The surface in question is a short loop and the helices around it, where arginines and acidic side chains lie among leucines, methionines and a tryptophan. It belongs to succinate dehydrogenase assembly factor 2 from Methylicorpusculum, and the binder covering it is an antibody Fv. All structures and binding outcomes here come from computation, not from measurement.

Target: MANISQLRWQCRRGTLELDLMLMRYLEACYECASPDEQAWFVELLTLQDNVLMPLLMGEQQAETENLRFIVEKIRSVPPSQSVSP

Starting Fv: VH: EVQLLESGGGLVQPGGSLRLSCAASGFTFSSYGMSWVRQAPGKGLEWVSAITGRLLTTYYADSVKGRFTISRDNSKNTLYLQMNSLRAEDTAVYYCAKIGKFDLYWGQGTLVTVSS VL: DIQMTQSPSSLSASVGDRVTITCRASQSILDELNWYQQKPGKAPKLLIYAASNLKSGVPSRFSGSGSGTDFTLTISSLQPEDFATYYCQQSYRIIPPTFGQGTKVEIK

Predicted complex (target, then binder):
Amino acid sequence: MANISQLRWQCRRGTLELDLMLMRYLEACYECASPDEQAWFVELLTLQDNVLMPLLMGEQQAETENLRFIVEKIRSVPPSQSVSP
Amino acid sequence: EVQLLESGGGLVQPGGSLRLSCAASGFTFSSYGMSWVRQAPGKGLEWVSAITGRLLTTYYADSVKGRFTISRDNSKNTLYLQMNSLRAEDTAVYYCAKIGKFDLYWGQGTLVTVSS
Amino acid sequence: DIQMTQSPSSLSASVGDRVTITCRASQSILDELNWYQQKPGKAPKLLIYAASNLKSGVPSRFSGSGSGTDFTLTISSLQPEDFATYYCQQSYRIIPPTFGQGTKVEIK
């Protein structure tokens, strides 16, 4: 499992929408996700921003079932979830 | 190179309104979140507002909520801040900022003075 | 919001002195802290990102350290051009960014 600092750094793309969506998932869902889901998230983070942005905005569907699953999970995280409680 | 140029500052009476503009160049404006940060004379930096590039989701500091409106026109590469019901405590240099990966990219600022 | 407490609020030092400025976060921010320099009438300029990484073009006399809640900016040999106000800023919580109150460095 990649350490949390490395994942946070990979989530920070420099585009506010991507940063907020990826960070919300990481903070709310990642630690409790199955090893398979964790691996799919790590794979998603390897995508370039011009590919990743349309997927997370719902403008394009991911090419694999695994990426489609993780994209849907990320898009479903409520905007108000944070590090608390 | 990122370039941000603010305009629209000036002297205004309490209760008045101003609209700030920020012309952006050197990056794909519509892809990036933008922010306003202000600095009262002799004081520190205070975040004011932010807006996302695509979905245009807006965020405000409590001190300006309901009075200030952030917006952008992606076709003109321009960020705006509509400031209404201005108060003396809103007196500051207002910086336009691009939200980067780990930092902010700053313009040179425009002075807003709210006084009788 | 994550509160950033900076100290001292001002200091005076001679050219060649080692200067240390500290910043404390109200919660852990890992290493996600920036240092900015601001000269009168100018916008803030990034010096250090991620606690310890020197921005390209910044003199090597500047360095940063720390993680968690306690961070330090060091100027190893103060130069006349280092007269400025220095701000820390946490980048852990993207919205809102929060800043320390600033440290004014005056050269004797």

Binder residues are marked HC (heavy chain) or LC (light chain), and unmarked residues are the target's. Numbering runs sequentially along each chain and follows no antibody scheme.

In the starting complex, CDR-H2 gathers around E17, which accepts hydrogen bonds from the side chain of HC T52 and the backbones of HC R54 and HC L55. HC Y32 and HC I99 cover the loop from G14 to L16, while LC E32 forms salt bridges with R8 and R12. Each variant is built on, and compared with, the best design so far, called the incumbent.

HC L55->H/LC I94->N is predicted to weaken binding. The histidine keeps the backbone hydrogen bond to E17 and the contact with M57, but no longer lies against E17. The asparagine bonds to R12 and meets L16, giving up the isoleucine's contacts with D19 and L20. Polar groups may be poor payment for the lost packing.

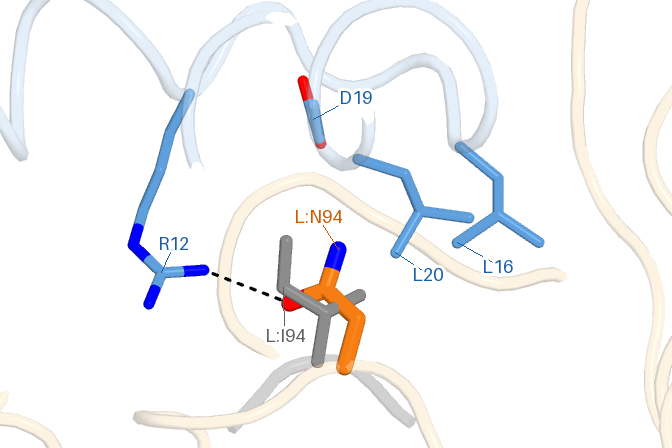
LC I94->N with target R12, L16, D19 and L20; close-ups show the old side chain in gray, the new in orange and the target in blue. The close-ups each come from a single predicted structure, whose polar contacts are dashed; the text goes by what most predictions agree on, which may be fewer bonds.

The variant HC Y59->L/LC Y92->W is expected to reduce affinity. HC L59 leaves L20 for V83, and the tryptophan holds on to R8 while adding a backbone bond to R12. LC I94 also loses L20 and LC I95 loses L16, so the cost plausibly lies in uncovering these leucines.

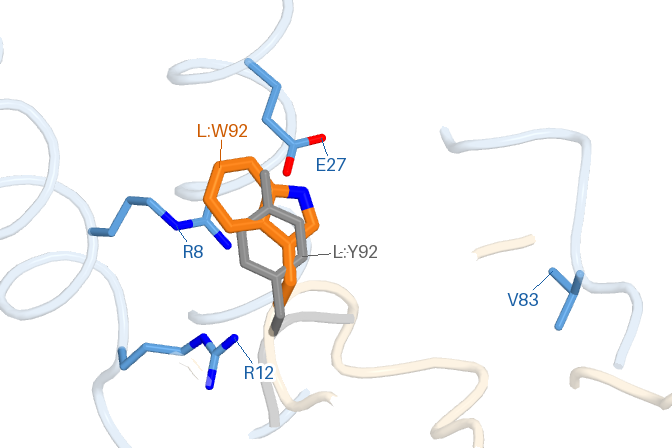
LC Y92->W among target R8, R12, E27 and V83.

With HC L56->D/HC G100->S, the Fv is predicted to bind more weakly. The leucine only grazes E17, and the aspartate finds no lasting partner. The serine retains just the glycine's faint contact with G14. Such marginal contacts explain little, though an acid near E17 may be unwelcome.

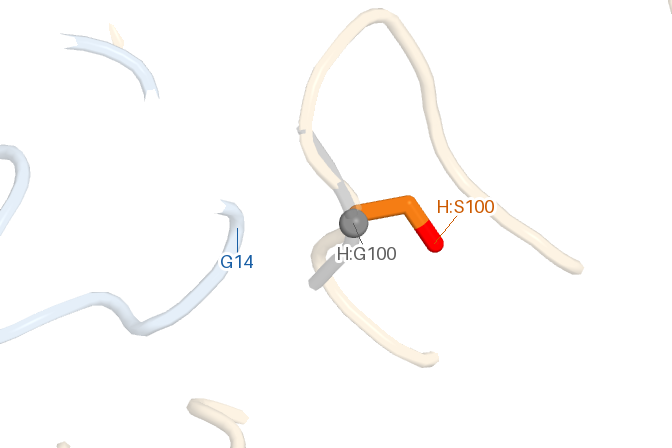
HC G100->S beside target G14.

HC Y32->L/LC Y92->I is expected to lower affinity. The leucine scarcely reaches G14 and T15, which the tyrosine covers, and the isoleucine stays against R8 without the backbone hydrogen bond. New links from HC R54 to E59 and from HC K101 to the R12 backbone apparently fail to compensate.

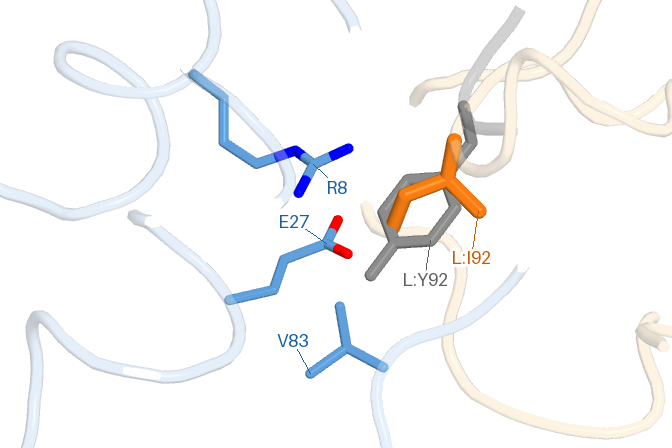
LC Y92->I with target R8, E27 and V83.

For HC T52->R/HC F102->Y, the prediction is much weaker binding. The arginine extends to L20, but forfeits the threonine's hydrogen bond to E17 and brings a positive charge close to R24. The tyrosine settles against W9, whereas the phenylalanine only brushes R12. Repulsion and the lost bond are plausible causes, but the tyrosine may share the blame.

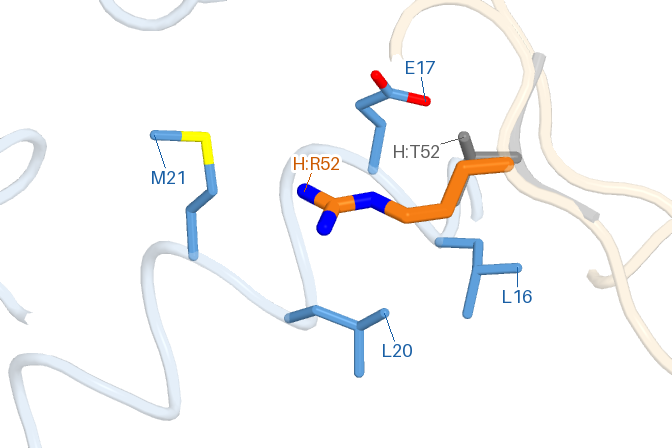
HC T52->R with target L16, E17, L20 and M21.

HC F102->Y/LC Y92->L is predicted to weaken binding greatly. The complex cannot be modelled with confidence, so the fate of the contacts between LC Y92 and R8 is unknown. HC F102->Y is common to this variant and the previous one, which casts suspicion on the added hydroxyl without isolating it.

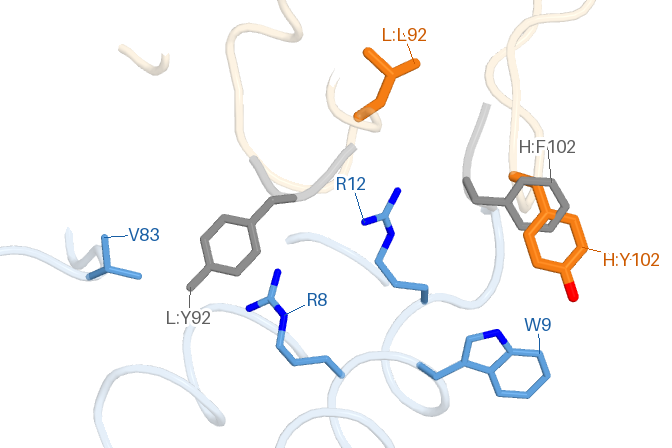
LC Y92->L/HC F102->Y, overlaid on the earlier design's pose, with target R8, W9, R12 and V83.

LC E32->V/LC I94->Y is expected to reduce affinity sharply. Valine cannot reproduce the glutamate's salt bridges with R8 and R12. The tyrosine hydrogen-bonds to D19 but loses L20, and the binder shifts, breaking the backbone bond from LC Y92 to R8 and parting LC I95 from L16. Lost charge pairing and added bulk could both contribute.

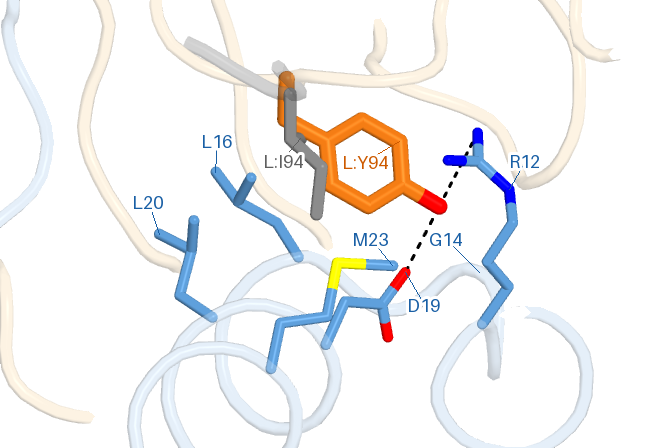
LC I94->Y with target R12, G14, L16, D19, L20 and M23.

The pair HC Y59->P/LC S91->Q is predicted to bind more weakly. Proline offers L20 nothing in place of the tyrosine ring. The glutamine preserves the serine's backbone bond to R12, but HC K101 loses its own, and LC I94 slips off L20. As with HC Y59->L, uncovering L20 may be part of the penalty.

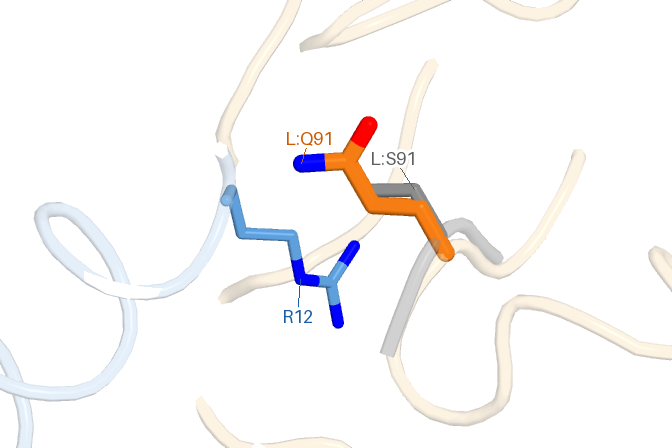
LC S91->Q beside target R12.

HC L55->R is predicted to strengthen binding, and becomes part of the incumbent. Arginine keeps the backbone bond to E17, and its long aliphatic stem takes over the leucine's contacts with E17 and M57. Extra positive charge probably suits the neighbourhood of E17 and E59, despite the proximity of R75. HC R54 gains a salt bridge with E59, though that also appears in losing variants and cannot be the whole explanation.

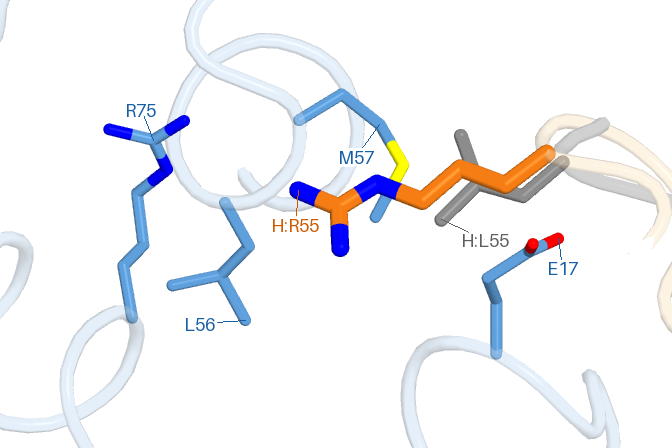
HC L55->R with target E17, L56, M57 and R75.

The single mutation HC G33->V is expected to cause a large loss of affinity. The glycine lies just within reach of L16, and with valine no reliable binding mode emerges. There may be no room for a side chain so close to the target loop.

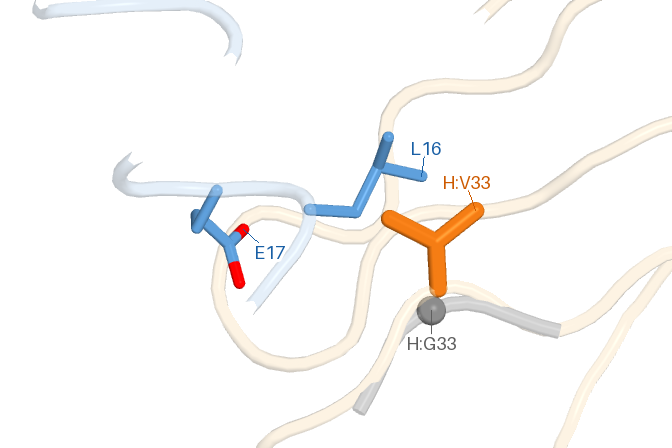
HC G33->V, superimposed on the earlier design's pose, with target L16 and E17.

HC G33->E/LC R93->G is predicted to bind far more weakly. Again the placement is too uncertain for contacts to be read. LC R93 has only a glancing contact with S82 to lose, and valine alone at HC 33 does similar harm, so replacing the glycine is the likelier cause.

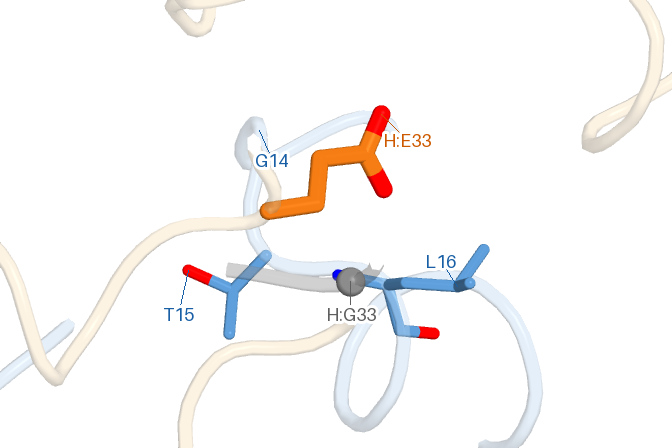
HC G33->E with target G14, T15 and L16.

HC G53->H/HC R54->H leaves predicted affinity about the same, and the incumbent stands. Where the glycine hardly meets E17, HC H53 bonds to it through the backbone and also reaches the T15 backbone. HC H54 keeps its backbone bond to E17 and adds contact with M57, but exchanges the E59 salt bridge for a hydrogen bond. Gains and losses may cancel.

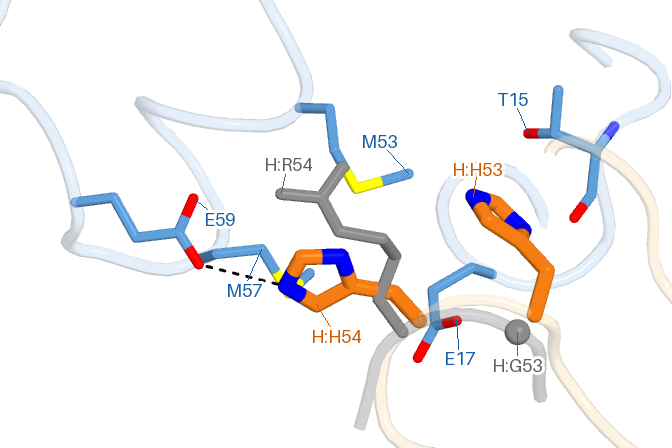
HC G53->H/HC R54->H with target T15, E17, M53, M57 and E59.

HC Y32->K/LC I94->L is expected to enhance affinity, and both mutations are carried forward. The lysine makes only light contact with G14 and T15, while the leucine trades R12 for L16 and keeps D19 and L20. HC F102 closes on R12 as HC K101 leaves W9. A better fit among the target's leucines is a reasonable guess, but neither mutation is tested alone.

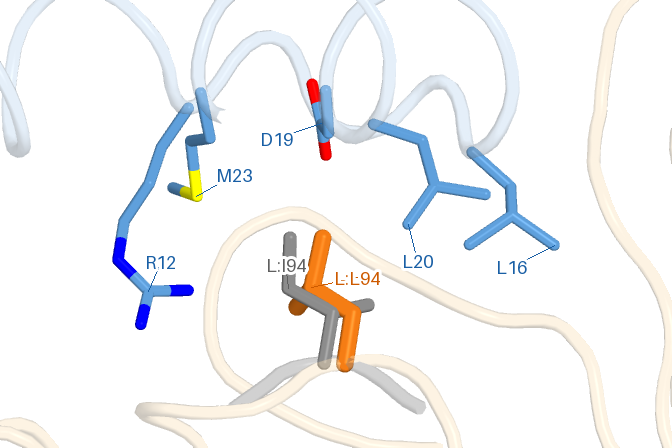
LC I94->L with target R12, L16, D19, L20 and M23.

With HC I99->S/HC K101->Q, the design is predicted to bind more tightly and becomes the incumbent. Serine gives up the isoleucine's packing against L16, as does HC T52, yet HC K32 now rests on T15 and HC G33 bonds to it, backbone to backbone. Glutamine keeps the lysine's contacts with R12 and adds a bond to that residue's backbone. The smaller side chain may let the target loop approach, and the neutral one may sit more easily beside an arginine.

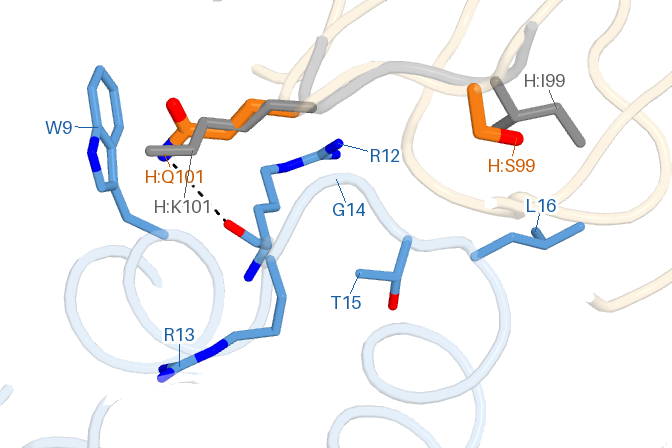
HC I99->S/HC K101->Q with target W9, R12, R13, G14, T15 and L16.

LC E32->Y is expected to reduce affinity severely. The ring lies against R8 and R12, but the salt bridges are gone. LC Y92 also loses its hold on R8, which LC L30 now contacts. Since this mutation stands alone, and the valine variant also fares badly, the arginines appear to need a countercharge here.

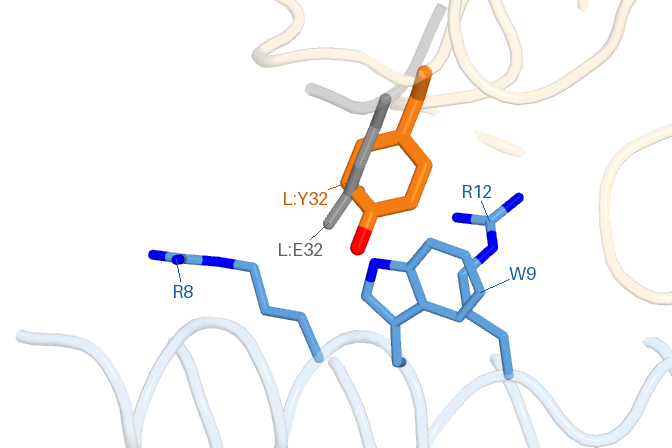
LC E32->Y with target R8, W9 and R12.

LC Y92->F/LC L94->V is predicted to weaken binding. Phenylalanine keeps the tyrosine's contacts with R8 and adds a backbone bond to R12. Valine retains D19, L20 and M23 and also meets R12. These local changes do not account for the result, although farther off HC Q101 loses its backbone bond to R12 and LC A50 parts from W9.

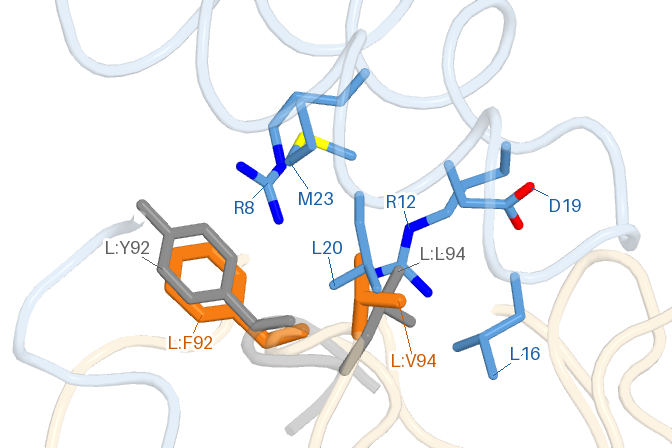
LC Y92->F/LC L94->V with target R8, R12, L16, D19, L20 and M23.

HC G100->E/HC F102->V is expected to make little difference to affinity, and is not kept. The glutamate, like the glycine, only skims G14. The valine keeps W9 but loses R12, and HC Q101 picks up W9 as LC A50 releases it. An aromatic ring at HC 102 therefore seems dispensable, at least in this pairing.

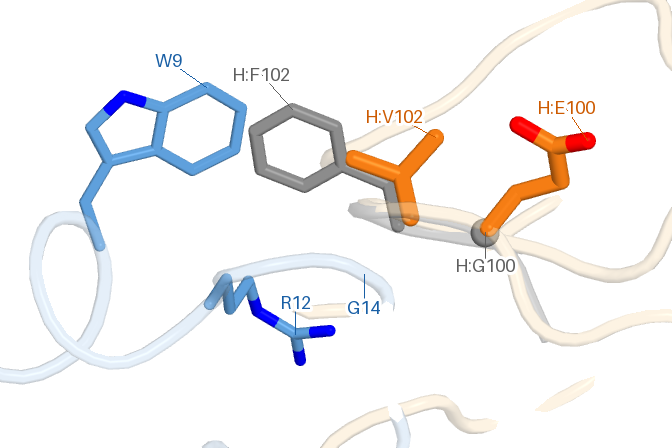
HC G100->E/HC F102->V with target W9, R12 and G14.

The best design overall carries HC Y32->K/HC L55->R/HC I99->S/HC K101->Q/LC I94->L. It is predicted to bind far more tightly than the starting Fv, with a confidently modelled interface.

Final Fv: VH: EVQLLESGGGLVQPGGSLRLSCAASGFTFSSKGMSWVRQAPGKGLEWVSAITGRRLTTYYADSVKGRFTISRDNSKNTLYLQMNSLRAEDTAVYYCAKSGQFDLYWGQGTLVTVSS VL: DIQMTQSPSSLSASVGDRVTITCRASQSILDELNWYQQKPGKAPKLLIYAASNLKSGVPSRFSGSGSGTDFTLTISSLQPEDFATYYCQQSYRLIPPTFGQGTKVEIK

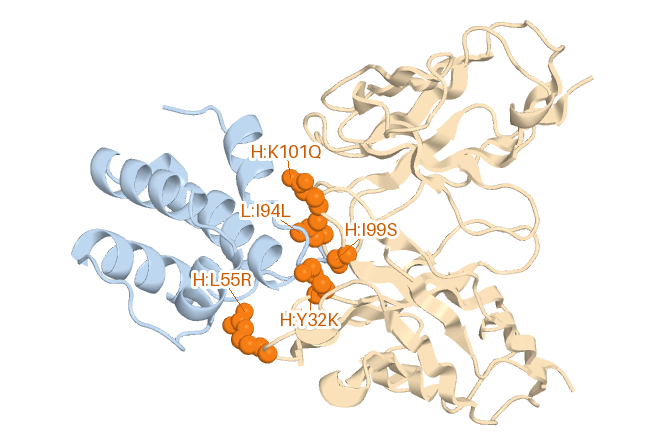
The whole final complex, with the target in pale blue, the binder in pale orange and side chains that differ from the start as orange spheres.

Against this target, the predictions favor an acid at LC 32 to pair with R8 and R12, supported by hydrogen bonds from LC S91, LC Y92 and a neutral HC Q101. They favor glycine at HC 33, whose backbone meets T15, with lysine at HC 32 and a small residue at HC 99, though these last two are tested only alongside other mutations. Around E17 they favor threonine at HC 52, the backbone bonds of CDR-H2 and arginine at HC 55, which in the final model forms a salt bridge with E17 and lies against M21 and M57. The patch of L16, L20 and M23 is best served by aliphatic side chains, LC L94 and LC I95, together with HC Y59, which covers L20 and hydrogen-bonds to R24.

The predictions argue most clearly against removing the charge at LC 32 or adding a side chain at HC 33. On the weaker evidence of paired mutations, they also discourage arginine at HC 52, tyrosine at HC 102, a polar or aromatic residue at LC 94, and replacing the tyrosine at HC 59 or LC 92.